The target is a PqqD family peptide modification chaperone from a Candidatus Aenigmatarchaeota archaeon.

Target sequence: MLENKKPLLAKNLKIIEYVGILYATFDGERIWEIDRGTYAVMRMCDGKKTVKEIAKEIAEKIDSTVEDVLPTLERILTDLEKHKFITFL

Starting minibinder: SPPDLPFGIREIIREIEIEKSEDGKYYHVRVRARYKRPDGEIVEDYDEYETTDDPEEIKFKRPFPRR

In silico complex, binder last:
């Protein structure tokens, strides 16, 4: 179950803010533009919090529930892993 | 009409050409960039400029042309 895993942001991923827009790159050759919501999730991926714990923090901030947040959070994290921006511990 | 959905993560495909000036004092940089919008449309941008920046720093300082 993904919710018990601990996502960790890749240490070699560089985040660049340029003229108000966020970009991610490993080597400056391939770059991705990242929206602010996805970046907020990335900052929570410290390898110590489980996906469920991250969902709880988000739910508290937006006055929602873990049940409501978790499906969207899991989709975001899956996309991040696909790009190798995170790993699950 | 409804607003566009958040894109999440989108790749910007870049080609960077760096050419040292004849006198060796600066670099001429040509950047072509493209990305795919959520509706499938390909957007292309191009920029050309001169800089004294180190070639290895160029790719990190200006990640996208026409900003």
């Amino acid at each position: 179950m993904l919710e018990n895993k601990k996502p960790l942001l890749a240490k070699n991923l560089k985040i660049i803010e340029y003229v108000g827009i966020l970009y991610a790159t490993f080597d400056g050759e391939r770059i991705w533009e990242i929206d602010r919501g996805t970046y907020a999730v990335m900052r929570m991926c410290d390898g110590k919090k489980t996906v469920k714990e991250i969902a709880k923090e988000i739910a508290e901030k937006i006055d929602s529930t873990v049940e409501d947040v978790l499906p969207t959070l899991e989709r975001i994290l899956t996309d991040l892993e696909k790009h190798k921006f995170i790993t699950f511990l | 009409s409804p607003p566009d959905l958040p894109f999440g993560i989108r790749e910007i495909i870049r080609e960077i050409e760096i050419e040292k000036s004849e006198d060796g004092k600066y670099y001429h940089v040509r950047v072509r960039a493209r990305y795919k919008r959520p509706d499938g449309e390909i957007v292309e941008d191009y920029d050309e400029y001169e800089t004294t920046d180190d070639p290895e720093e160029i790719k990190f300082k200006r990640p996208f042309p026409r900003r």

Every structure and binding outcome here is a computed prediction, not a measurement.

What happens with glutamate in place of the binder's loop residue Ile13 and leucine in place of its helix residue Phe60?

Prediction: The pair is predicted to be beneficial and becomes the reference, the design on which variants are built and judged. Position 13 has no steady target contact either way. Phe60 lies against target Lys14, Thr25, Asp27 and Gly28, while the smaller leucine keeps only Asp27. Elsewhere, binder Tyr35 gains target Tyr18 and Val19 as binder Arg62 and Pro63 lose contacts. Neither substitution can be credited alone.

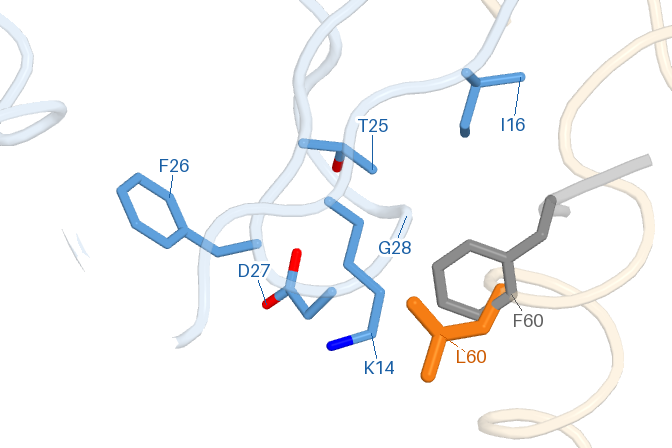
Leucine (orange) in place of Phe60 (gray), with target residues including Lys14, Asp27 and Gly28 in blue. These views use one predicted model apiece and draw its polar contacts as dashes; only those that persist from model to model count as bonds in the text.

How does the binder fare with glutamate in place of loop residue Phe7 and serine in place of helix residue Lys59?

Prediction: Predicted affinity decreases sharply, so the reference stands. In the reference, Phe7 grazes target Asp35 and Lys59 forms a salt bridge with target Glu29. The variant cannot be placed reliably. Losing the bridge or putting an acid near Asp35 could each be responsible.

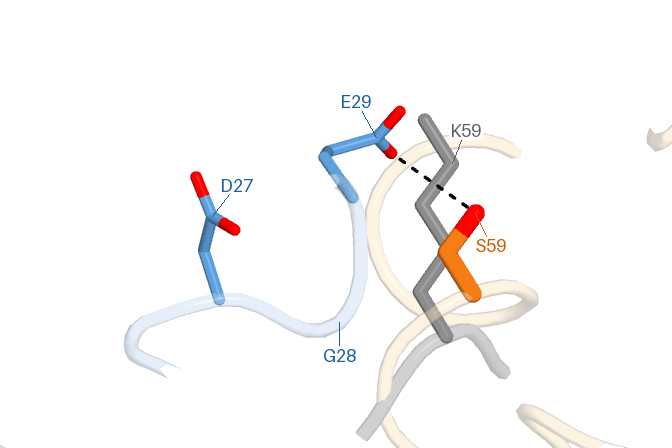
Serine in place of Lys59, with target Asp27, Gly28 and Glu29.

What about valine in place of Phe7 and tryptophan in place of Phe64, both in binder loops?

Prediction: This variant is predicted to be neutral and is not kept. Valine, like Phe7, makes only glancing contact. Phe64 nestles among target Ile16, Tyr18, Tyr23 and Ile31, whereas the bulkier tryptophan merely brushes the tyrosines. Renewed contacts from binder Arg62 and Pro63 may compensate.

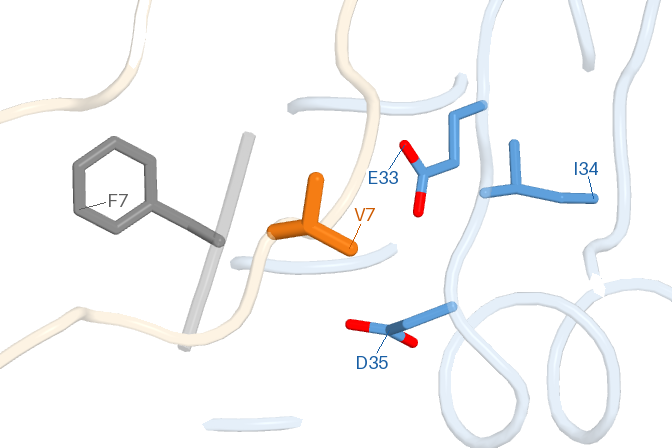
Valine in place of Phe7, with target Glu33, Ile34 and Asp35, the old binder laid onto the new pose.

What follows from arginine in place of the binder's loop residue Gly8 and methionine in place of Arg10, on its first strand?

Prediction: A large decrease in predicted affinity rules the pair out. In the reference, Gly8 and Arg10 form backbone hydrogen bonds with target Asp35 and Glu33, respectively, and Arg10 adds a salt bridge to Glu33. No dependable complex emerges for the variant, perhaps because arginine crowds the glycine site or methionine lacks the charge.

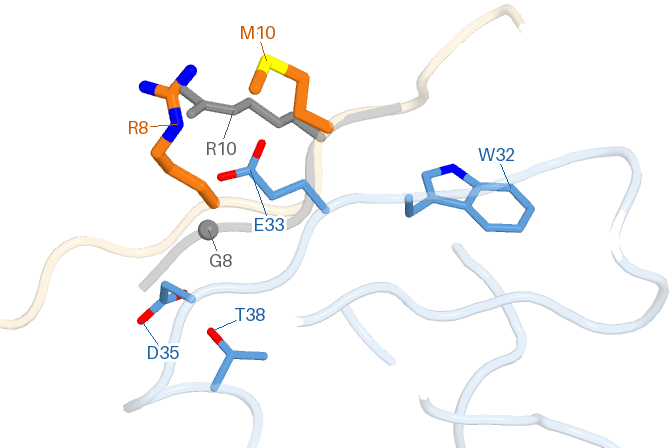
Arginine in place of Gly8 and methionine in place of Arg10, with target Trp32, Glu33, Asp35 and Thr38.

What does aspartate in place of Glu15 do on the binder's second strand?

Prediction: Predicted affinity is essentially unchanged, and the reference stays. Neither residue engages the target steadily, so shortening the side chain while keeping its charge appears to matter little.

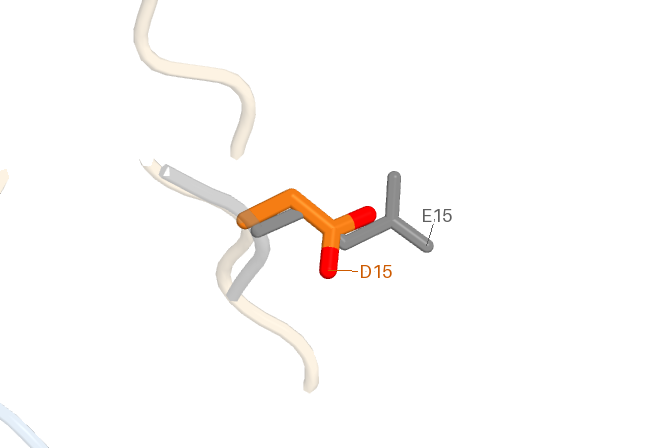
Aspartate in place of Glu15, with no target residue close enough to draw.

How does the binder respond to histidine in place of Leu60, in the helix, and methionine in place of loop residue Phe64?

Prediction: The combination is predicted to be neutral and is set aside. Histidine trades leucine's contact with target Asp27 for Lys14, Ile16 and Gly28. Methionine keeps target Tyr18 and Tyr23 but loses Ile16 and Ile31. A flexible hydrophobic chain may partly stand in for the ring, or gains and losses may cancel.

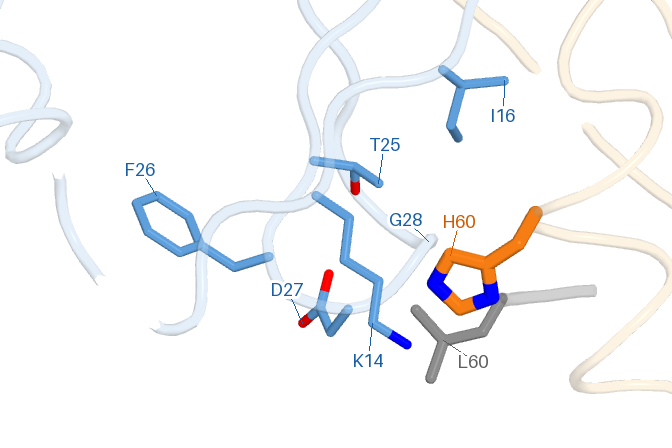
Histidine in place of Leu60, with target residues including Lys14, Ile16, Asp27 and Gly28.

What is the effect of lysine in place of Ile9, on the binder's first strand?

Prediction: It is predicted to be strongly deleterious, and Ile9 stays. Isoleucine sits in a largely hydrophobic patch that includes target Trp32, Ile34, Leu80 and Phe85. With lysine, the binder has no reliable placement, probably because burying a charge there is costly.

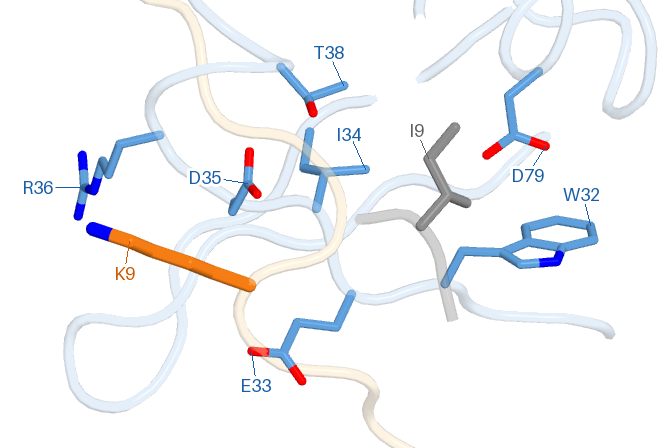
Lysine in place of Ile9, with target residues including Trp32, Ile34 and Thr38, the variant laid onto the earlier pose.

What happens with histidine in place of Lys59, in the binder's helix?

Prediction: Predicted affinity decreases greatly, so lysine is retained. Histidine still meets target Gly28 but loses the packing and salt bridge with Glu29. The binder shifts, and its Arg14 loses a hydrogen bond to the same glutamate's backbone. Histidine, shorter and mostly uncharged, seems unable to replace lysine's reach and charge.

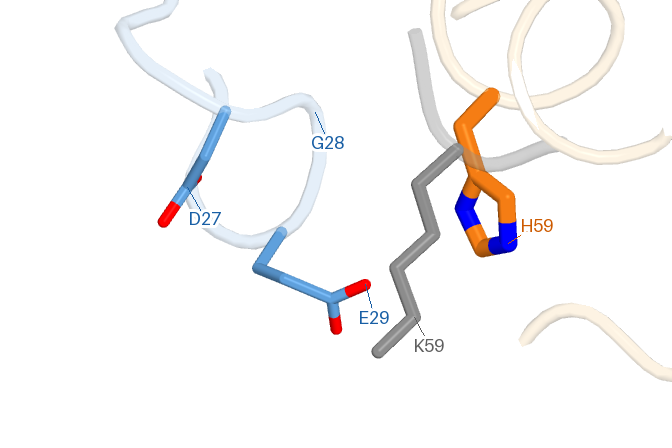
Histidine in place of Lys59, with target Asp27, Gly28 and Glu29.

What about asparagine in place of the binder's loop residue Leu5, with histidine in place of helix residue Leu60?

Prediction: The pair is predicted to be deleterious and is dropped. Position 5 has no steady target contact before or after. Histidine gives up leucine's contact with target Asp27 and this time finds no lasting replacement. That loss may contribute, but the contacts do not settle the cause.

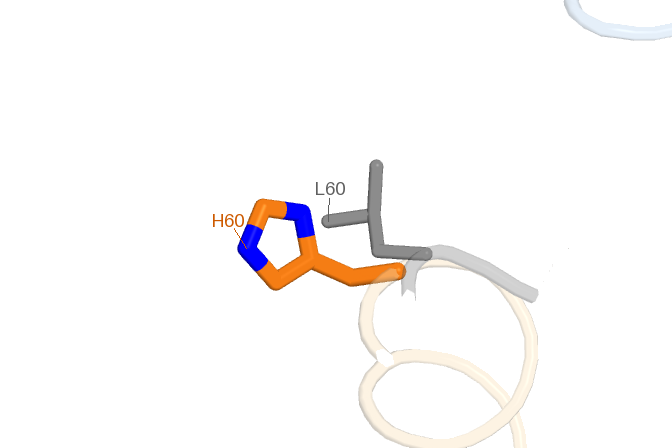
Histidine in place of Leu60, the old binder laid onto the new pose, with no target residue close enough to draw.

What does glutamate in place of Lys36 do on the binder's third strand?

Prediction: Predicted affinity increases, and this variant becomes the reference. Both side chains only skim target Ile21, so the contacts do not explain the gain. The charge reversal might act through longer-range electrostatics or the binder's own fold.

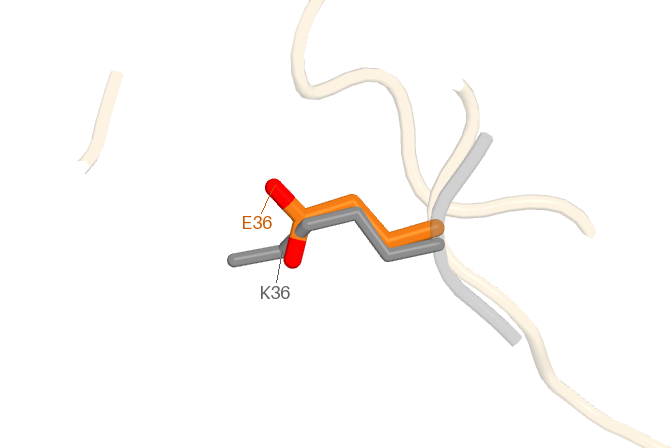
Glutamate in place of Lys36, with no target residue close enough to draw.

How does the binder fare with serine in place of Arg10 and isoleucine in place of Arg14, on its first and second strands?

Prediction: Together they are predicted to be highly deleterious, and neither is kept. Serine preserves the backbone hydrogen bond with target Glu33 but not the salt bridge. Isoleucine still rests on target Ile31, but its nonpolar side chain cannot make arginine's hydrogen bonds to the backbone of target Gly28 and Glu29. The binder shifts, and either loss could be the reason.

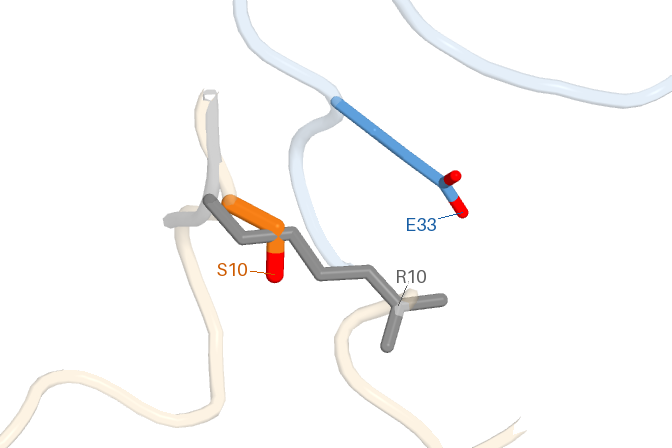
Serine in place of Arg10, with target Glu33.

What follows from arginine in place of Glu11 and tyrosine in place of Asp45, on the binder's first and fourth strands?

Prediction: Predicted affinity decreases steeply, leaving the reference unchanged. Glu11 forms a salt bridge with target Arg30 and leans on Trp32, while Asp45 hydrogen-bonds to target Tyr18. The variant's position on the target is uncertain. Repulsion between the arginines is plausible, though tyrosine's bulk could also contribute.

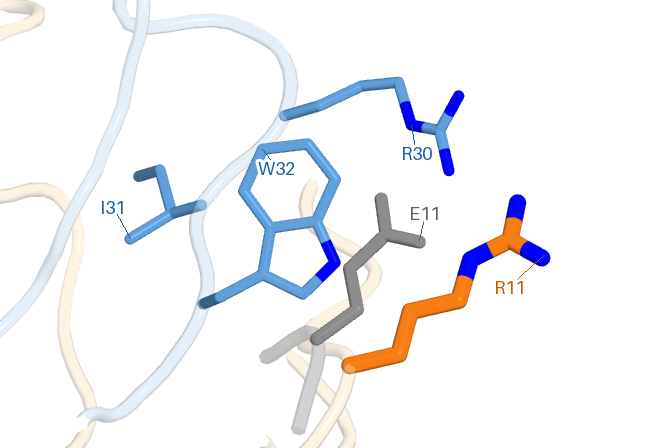
Arginine in place of Glu11, with target Arg30, Ile31 and Trp32.

What if tyrosine in place of Asp45 comes instead with valine in place of the binder's Arg14?

Prediction: This variant is predicted to be strongly deleterious and is discarded. Valine keeps contact with target Ile31 but loses the hydrogen bonds to the Gly28 and Glu29 backbone. Tyr45 loses the bond to target Tyr18 and finds no steady partner. These polar links probably matter, though their shares cannot be separated.

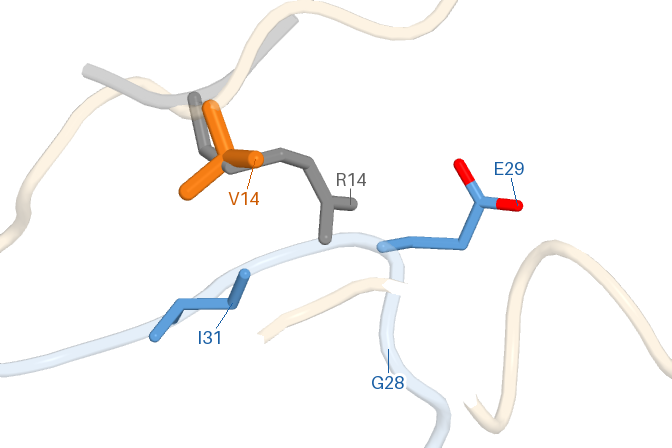
Valine in place of Arg14, with target Gly28, Glu29 and Ile31.

What is the effect of proline in place of Phe64, in the binder's C-terminal loop?

Prediction: There is a large decrease in predicted affinity, so Phe64 stays. Proline retains target Tyr23 but loses Ile16, Tyr18 and Ile31, and binder Tyr35 and Asp45 also let go of target Tyr18. Despite new contacts elsewhere, proline is probably too small or too rigid to cover this hydrophobic surface.

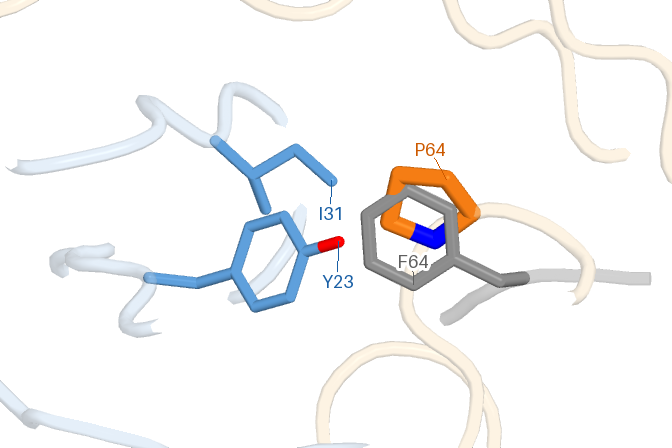
Proline in place of Phe64, with target Tyr23 and Ile31, the old binder laid onto the new pose.

What happens with phenylalanine in place of Tyr35, on the binder's third strand?

Prediction: The substitution is predicted to be highly deleterious and is not adopted. Tyrosine lies against target Tyr18, Val19 and Ile21, whereas phenylalanine meets target Tyr23 instead. The hydroxyl may help position the ring, but it shows no hydrogen bond to the target in the reference, so the reason is uncertain.

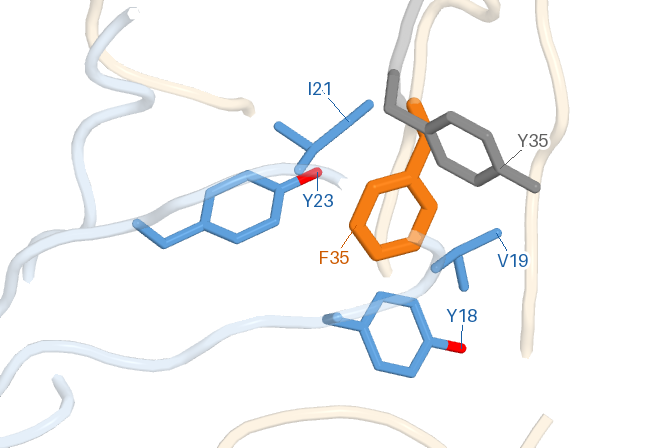
Phenylalanine in place of Tyr35, with target Tyr18, Val19, Ile21 and Tyr23.

How does the binder respond to tryptophan in place of Lys59, in its helix?

Prediction: Predicted affinity decreases sharply, and the reference holds. Tryptophan cannot reproduce lysine's salt bridge with target Glu29, and no reliable complex is found. Together with the histidine and serine variants, this suggests that the site needs a positive charge.

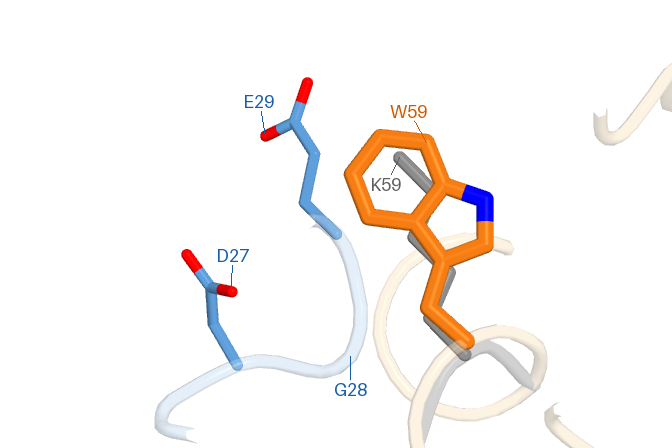
Tryptophan in place of Lys59, with target Asp27, Gly28 and Glu29.

What about lysine in place of Phe7, in the binder's N-terminal loop, and aspartate in place of strand residue Glu15?

Prediction: The pair is predicted to be beneficial and becomes the reference. In the outgoing reference, Phe7 lies against target Glu33, Ile34 and Asp35. Lys7 keeps the Asp35 contact, and its backbone hydrogen-bonds to target Asp35 and Thr38. Binder Asp4 and Leu5 now reach target Ile62, and binder Pro6 meets target Gly37, although some contacts go, including binder Gly8's bond to the Asp35 backbone. Position 15 still has no steady contact, and aspartate alone is predicted to be neutral in an earlier background, so a loop rearranged by Lys7 is the likelier, though unisolated, cause.

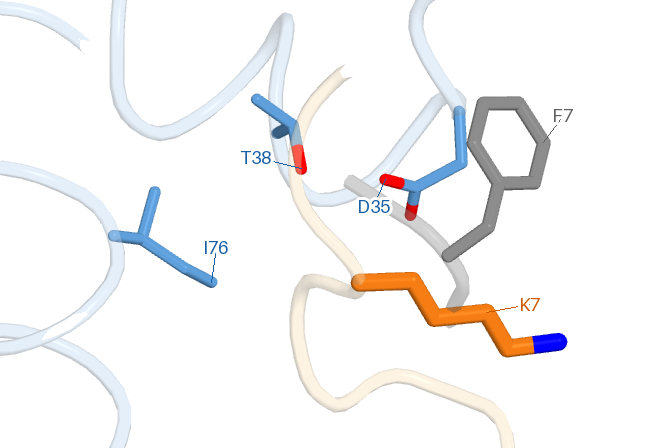
Lysine in place of Phe7, with target Asp35, Thr38 and Ile76, the old binder laid onto the new pose.

What does tryptophan in place of Ile12 do in the loop after the binder's first strand?

Prediction: Predicted affinity decreases greatly, and Ile12 is kept. Tryptophan preserves the backbone hydrogen bond with target Ile31 and the packing against Tyr23 and Ile31, but loses Glu33. Binder Leu5, Lys7 and Pro65 also lose contacts, suggesting that the large ring unsettles the wider interface.

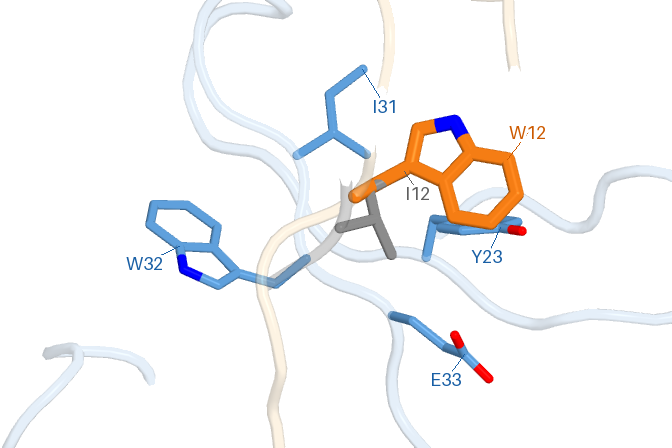
Tryptophan in place of Ile12, with target Tyr23, Ile31, Trp32 and Glu33.

The best design overall carries Lys7, Glu13, Asp15, Glu36 and Leu60. Its predicted affinity is far above that of the starting binder, and its interface is modelled with confidence.

Final sequence: SPPDLPKGIREIERDIEIEKSEDGKYYHVRVRARYERPDGEIVEDYDEYETTDDPEEIKLKRPFPRR

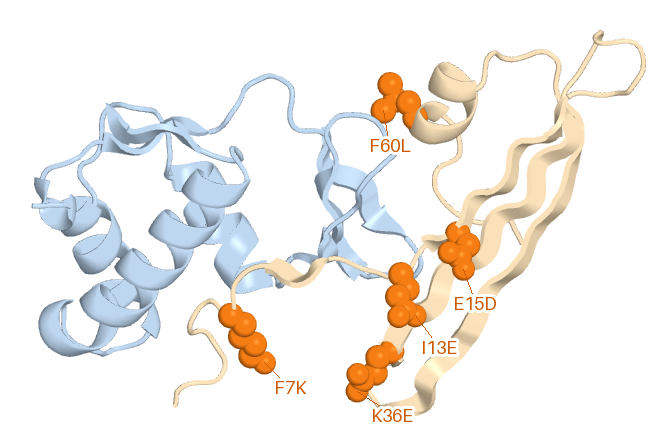
The whole final complex, with the target pale blue, the binder pale orange and side chains that differ from the start as orange spheres.

The predictions favor a binder that pairs its backbone with target Ile31 and Glu33 and covers the nearby hydrophobic surfaces. That means isoleucine at binder position 9 against target Trp32, Leu80 and Phe85, and isoleucine at 12 against target Tyr23 and Ile31. Binder Tyr35 and Phe64 supply aromatic rings around target Tyr18, although methionine and tryptophan at 64 are tolerated in paired substitutions.

Around this core, the predictions favor complementary charges: binder Arg10, Glu11 and Lys59 opposite target Glu33, Arg30 and Glu29, respectively, with only Lys59 tested alone. They also favor keeping binder Gly8 and the hydrogen-bonding side chains of Arg14 and Asp45. Binder Glu36 helps for unclear reasons, while Lys7 with Asp15 and Glu13 with Leu60 are favored as pairs.

On the binder, the predictions argue against lysine at 9, tryptophan at 12, proline at 64, removing the Tyr35 hydroxyl and giving up the positive charge at 59.